# Side-chain choices in a minibinder against glutathione reductase

The binder covered a patch of Carnobacterium glutathione reductase made mostly of strands, with adjoining loops and a small piece of helix. This surface mixed acidic and amide side chains with aliphatic and aromatic ones.

Target sequence: MDFTQVKGYSELDSGQISWLTNVYAQHMDTLDDPPKYTKENIDEVLWNNELQTMDVHFNNGEIVHYSSNGDWHYE

Starting minibinder, 78 residues: MSHREFRAIGARMLGKARTPEELERATAVFETIGERYAVENYSDPKDRLNVKRTVRILYYKFKRRVLRRAEAEAAAAQ

The predicted pose of the binder on its target:
Amino acid sequence: MDFTQVKGYSELDSGQISWLTNVYAQHMDTLDDPPKYTKENIDEVLWNNELQTMDVHFNNGEIVHYSSNGDWHYE
Amino acid sequence: MSHREFRAIGARMLGKARTPEELERATAVFETIGERYAVENYSDPKDRLNVKRTVRILYYKFKRRVLRRAEAEAAAAQ
Repeated sequence: MDFTQVKGYSELDSGQISWLTNVYAQHMDTLDDPPKYTKENIDEVLWNNELQTMDVHFNNGEIVHYSSNGDWHYE
Repeated sequence: MSHREFRAIGARMLGKARTPEELERATAVFETIGERYAVENYSDPKDRLNVKRTVRILYYKFKRRVLRRAEAEAAAAQ
């Protein structure tokens, strides 16, 4: 599965897509075994204008905010 | 009505939901309110999209709370 199949992806601009793709890959690289954070477990991706983050909403209720500087934080 | 006031209305509506089913129903109502609010208050498509995104962001915030409550109740039943 890739991000093009994830709800909300089609509403992102090219900069937001690049942002999402790059920082998500970096986040996954830090995890030894990330089965709950795979793309198949994403309900929706959303640009969060208030936080200026790419928000990834996982089906287990977790929300990860991806920042442009390459950081992420859990809500 | 301001965007801040719109968000507060949504938080009150969705915050009353105690189960996933209740949240889905409340969110459907709030989505309808949001569509009307967006058309009535914004002409720029980017601003209208931001209203839709705000509805979705609130939905996921309260979905997280409802799912955590359900997990806690299931654990207590064991």

The binder met the target mainly through helix 3. Each design was compared with the parent, meaning the best design up to that point. All structures and outcomes were computed, and none was checked by experiment.

## 1. R53L and I57T

With R53L and I57T, the modelled interaction got much weaker. On the parent's helix 3, Arg53 hydrogen-bonded to the backbone of target Glu11 and lay against target Trp47, while Ile57 rested on target Asn48. Leucine removed a hydrogen-bond donor and threonine offered less nonpolar surface, but the variant could not be placed reliably, and their effects were inseparable.

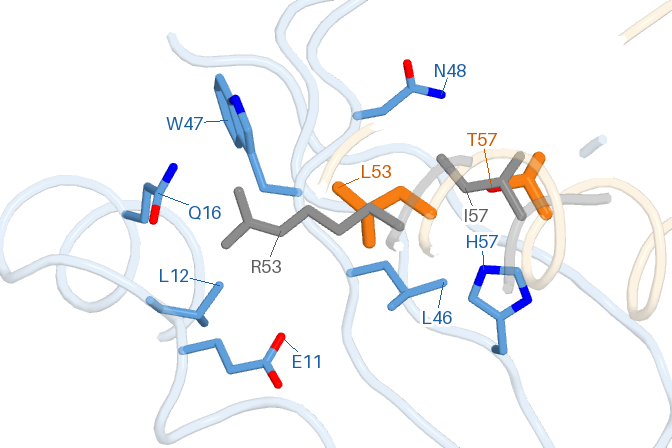
R53L and I57T, with old side chains gray, new ones orange, and target residues including Glu11, Trp47 and Asn48 blue. The close-ups each come from a single predicted structure, whose polar contacts are dashed; the text follows the consensus of the predictions, so the two can differ.

## 2. R53N and Y60K

The pair R53N and Y60K was computed to be unfavorable. Binder Tyr60, on helix 3, had nestled among target Asp43, Glu44, Leu46 and His57 and hydrogen-bonded to Glu44. Lysine matched the nearby acids in charge but lacked a ring, while asparagine shortened binder position 53. No dependable complex emerged, and this design alone could not apportion the loss.

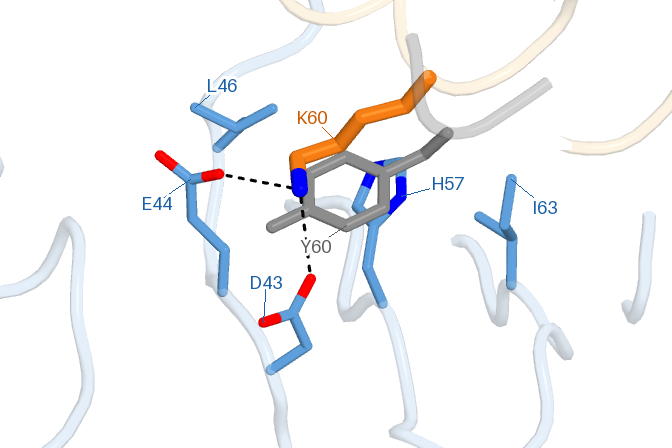
Y60K beside target Asp43, Glu44, Leu46 and His57.

## 3. Y60W and L67I

Combining Y60W with L67I weakened the modelled interaction. Tryptophan kept binder position 60 aromatic, but was bulkier and had no hydroxyl to offer target Glu44. Farther along helix 3, Leu67 had only grazed target Asn60 and Gly61. The new contacts were too uncertain to interpret.

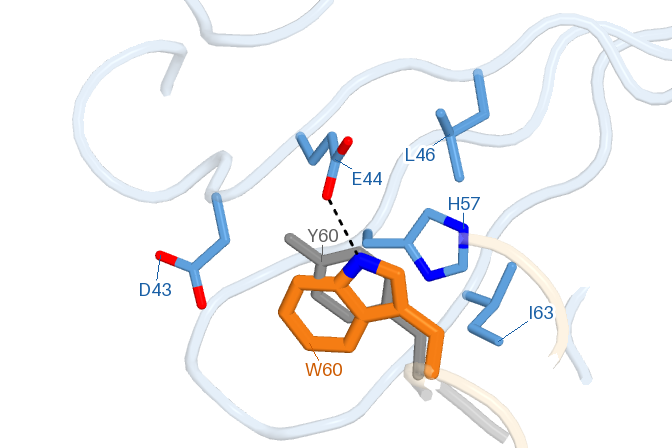
Y60W among target Asp43, Glu44, Leu46 and His57.

## 4. R64I and L67T

Together, R64I and L67T were computed to be unfavorable. Binder Arg64, on helix 3, had leaned on target Gly61 and hydrogen-bonded to the backbone of target Glu75. An isoleucine side chain could not make that bond, and threonine made binder position 67 smaller and more polar. Either may have mattered, though the binding geometry remained unresolved.

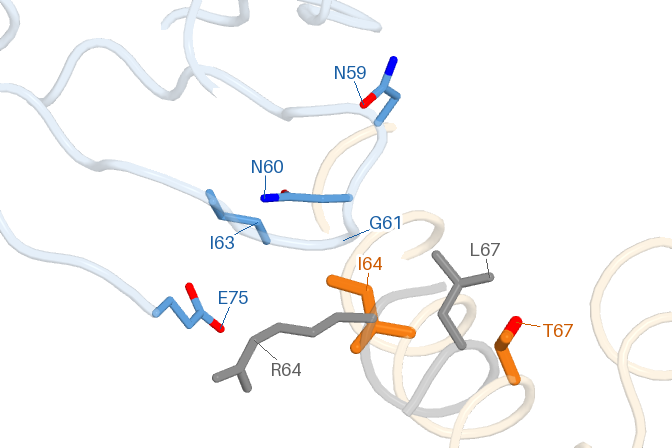
R64I and L67T near target Asn60, Gly61 and Glu75.

## 5. Y60W and L67V

The modelled interaction got weaker with Y60W and L67V, and the binder found no convincing placement. Both tryptophan designs had now lost ground, suggesting that the larger ring fitted poorly around target Glu44 and Leu46. Both also put a beta-branched residue at binder position 67, however, so tryptophan was never isolated.

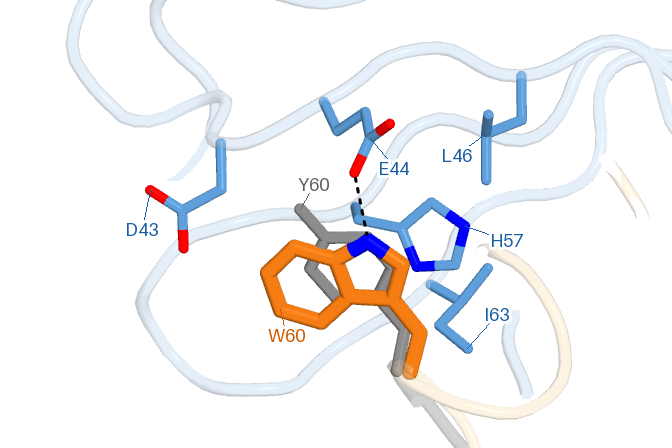
Y60W with target Glu44, Leu46, His57 and Ile63.

## 6. T54A and R56S

T54A with R56S was computed to be strongly unfavorable. On helix 3, Thr54 had made no lasting target contact, whereas Arg56 had formed a salt bridge with target Glu44 and covered target Leu46, despite the like charge of target Lys7 nearby. The variant's position was uncertain, but losing arginine's reach and charge seemed the likelier cause.

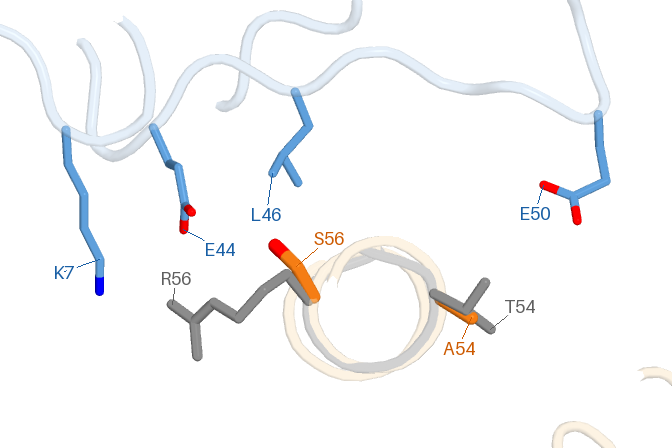
R56S and T54A overlaid on the parent's pose, near target Lys7, Glu44, Leu46 and Glu50.

## 7. R7N and R56E

Substituting R7N and R56E made the modelled interaction far weaker. Binder Arg7, on helix 1, had paired with target Glu50, and binder Arg56 with target Glu44. Neither replacement could preserve those salt bridges, and glutamate may have been repelled by target Glu44. No trustworthy arrangement was available to check this.

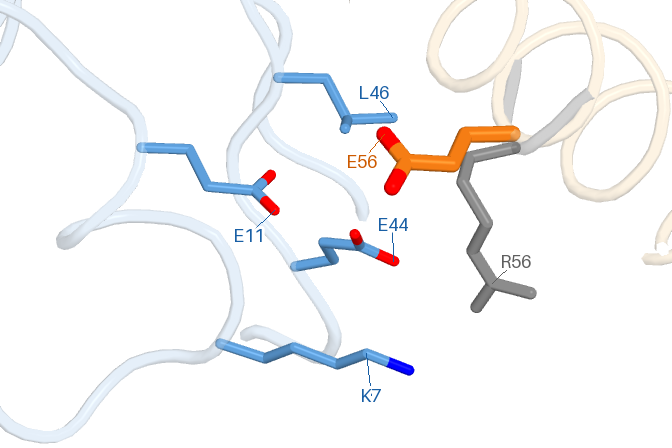
R56E overlaid on the parent's pose, near target Lys7, Glu11, Glu44 and Leu46.

## 8. H3K and K52H

H3K and K52H left the modelled interaction essentially unchanged, and the parent was retained. Position 3, on binder helix 1, had no persistent target contact with either side chain. On helix 3, Lys52 had formed a salt bridge with target Glu11, which His52 merely brushed. That bridge appeared dispensable in this setting.

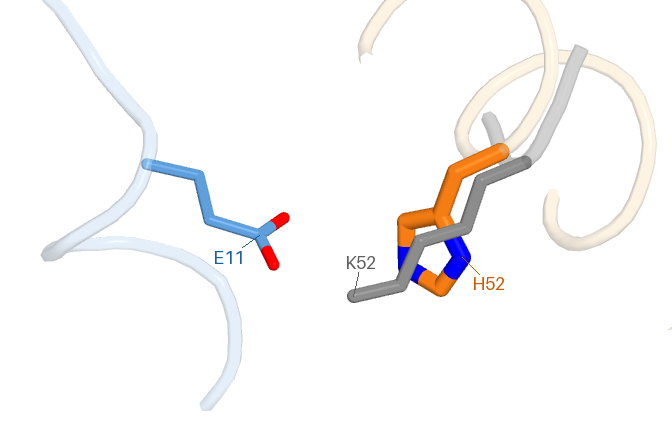
K52H beside target Glu11.

## 9. I57K

The single substitution I57K was computed to be highly unfavorable. Binder Ile57 had packed against target Asn48, and with lysine the complex could not be modelled with confidence. The site probably suited a compact nonpolar side chain better than a long charged one, consistent with the loss in design 1, which included threonine there.

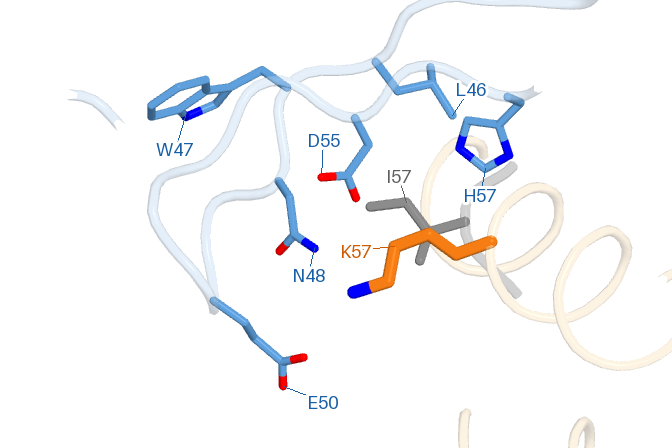
I57K near target Leu46, Asn48, Asp55 and His57.

## 10. R53N

With R53N alone, the modelled interaction got stronger, and this design became the parent. Binder Arg53 had reached the backbone of target Glu11 and lain against target Trp47; Asn53 instead hydrogen-bonded to the backbone of Trp47. A short amide plausibly suited this strand, offering a bond that leucine could not. The result also pointed to Y60K as the liability in design 2.

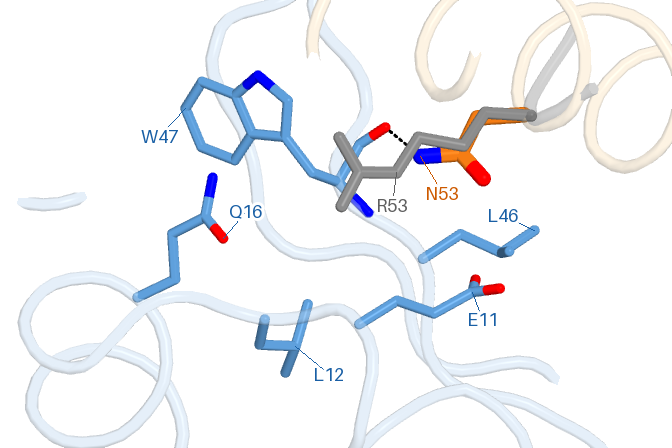
R53N beside target Glu11, Leu46 and Trp47.

## 11. K61R and L67I

Adding K61R and L67I was computed to be favorable, and both were carried forward. On helix 3, Lys61 had scarcely reached target Glu75, whereas Arg61 formed a salt bridge with it. Binder Leu67 had no stable contact in this parent, and Ile67 skimmed target Asn60 and Gly61. Arginine's longer reach offered a reasonable explanation, although neither substitution was tested alone.

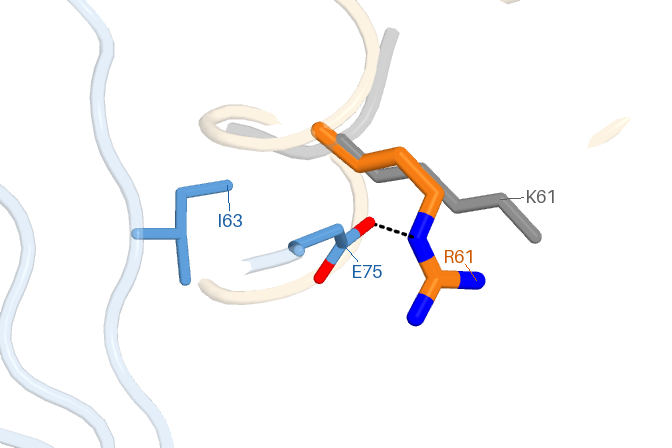
K61R with target Ile63 and Glu75.

## 12. R7L and R64K

R7L and R64K strengthened the modelled interaction, and both joined the parent. Binder Leu7 gave up arginine's packing and salt bridge with target Glu50. Binder Lys64, like the arginine before it, lay against target Gly61 and Ile63 and bonded to the backbone of target Glu75. Meanwhile, binder Ile67 settled onto target Asn60. The helix may have seated better, but the contacts did not fully explain the gain.

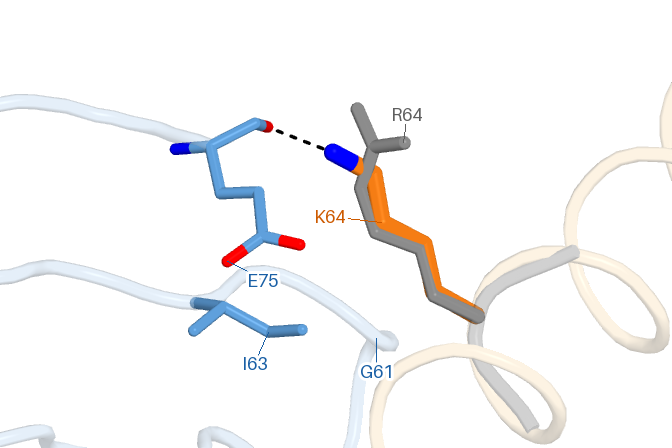
R64K beside target Gly61, Ile63 and Glu75.

## 13. P20L and T54N

P20L with T54N was computed to be about neutral, and neither was kept. Binder positions 20, on helix 2, and 54, on helix 3, made no sustained target contact before or after. Binder Leu49 lost its packing against target Glu11, with little apparent consequence.

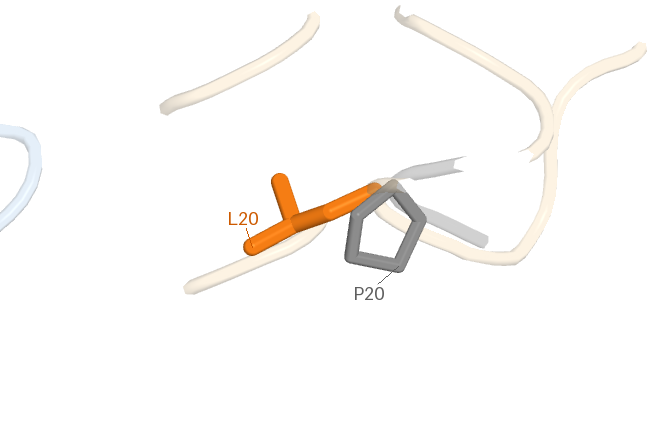
P20L, with no target residue near enough to draw.

## 14. N50Y and K64Y

The modelled interaction got much weaker with N50Y and K64Y. On helix 3, Tyr50 kept asparagine's contact with target Asn49 and added target Trp47. Binder Tyr64 still touched target Gly61, but exchanged the target's Ile63 and Glu75 for packing on Asn59 and hydrogen bonds to Asp43 and the Phe58 backbone.

Elsewhere, binder Ile57 gained contact with target Leu46, binder Ile67 left target Asn60, and binder Arg68 lost its salt bridge to target Glu62. The bulky rings may have made their contacts at the cost of displacing the far end of the helix.

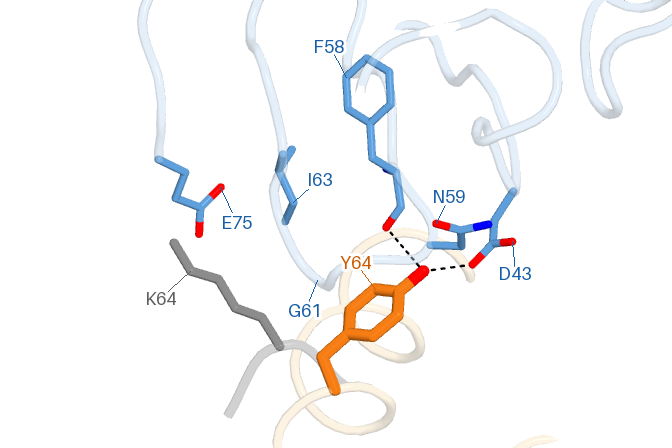
K64Y among target Asp43, Phe58, Asn59, Gly61, Ile63 and Glu75.

## 15. K52N and R68H

K52N plus R68H was computed to be unfavorable. Binder Lys52 had paired with target Glu11, while Arg68, late in helix 3, had paired with target Glu62 and hydrogen-bonded to the backbone of target Asn60. Neither replacement held a contact. Because design 8 tolerated losing the Lys52 bridge, Arg68 was plausibly the greater loss, though the parent and replacement differed.

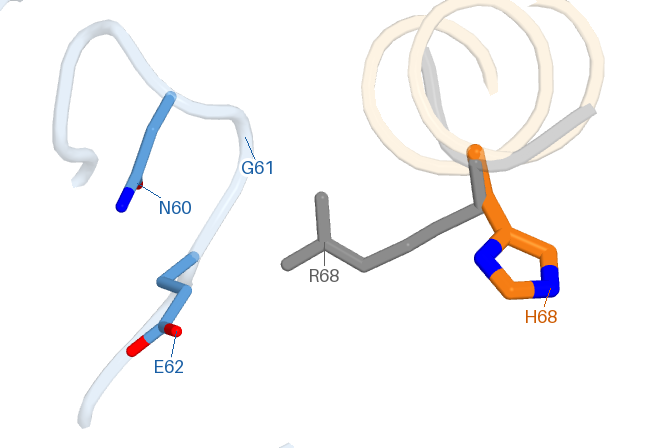
R68H near target Asn60, Gly61 and Glu62.

## 16. K63N

K63N by itself left the modelled interaction far weaker. On helix 3, Lys63 had formed a salt bridge with target Asp43, whereas the shorter, neutral Asn63 found no steady partner. With no accompanying substitution, this suggested that the charge pair was important.

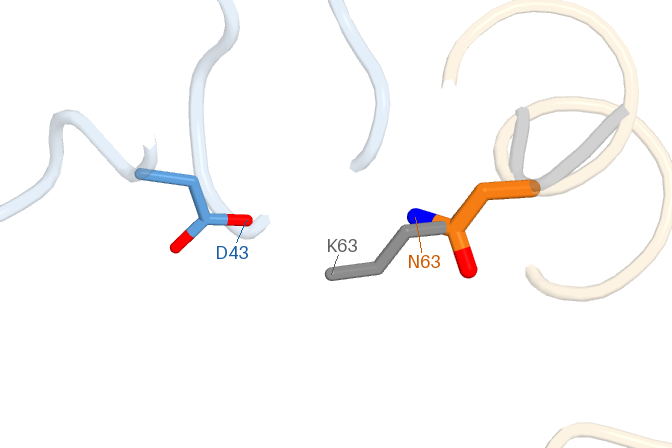
K63N beside target Asp43.

## What the predictions favored

Design 12 was the best overall. It carried R7L, R53N, K61R, R64K and L67I, and its modelled interaction was much stronger than that of the starting binder.

Final sequence: MSHREFLAIGARMLGKARTPEELERATAVFETIGERYAVENYSDPKDRLNVKNTVRILYYRFKKRVIRRAEAEAAAAQ

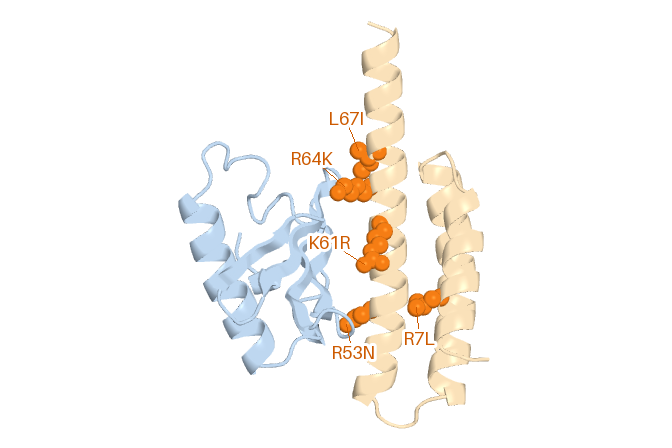
The final complex, with the target pale blue, the binder pale orange, and side chains differing from the start as orange spheres.

Binder helix 3 carried the confidently predicted interface. At its center, the predictions favored a short amide at position 53 for the backbone of target Trp47, isoleucine at 57 against target Asn48, and tyrosine at 60 among target Asp43, Glu44, Leu46 and His57.

Around this center, they favored long, positive side chains: binder Arg56, Arg61, Lys63 and Arg68 met target Glu44, Glu75, Asp43 and Glu62, respectively. Binder Lys64 and Ile67 covered the region around target Asn60 and Gly61. Salt bridges from binder positions 7 and 52 appeared more expendable.

The clearest choices to avoid in the binder were lysine at 57 and asparagine at 63, each tested alone. Paired substitutions argued less directly against replacing Arg56, Tyr60 or Arg68, against isoleucine at 64, and against tyrosines at 50 and 64. Overall, the predictions favored positive charge where it could reach a target acid while leaving the central packing intact.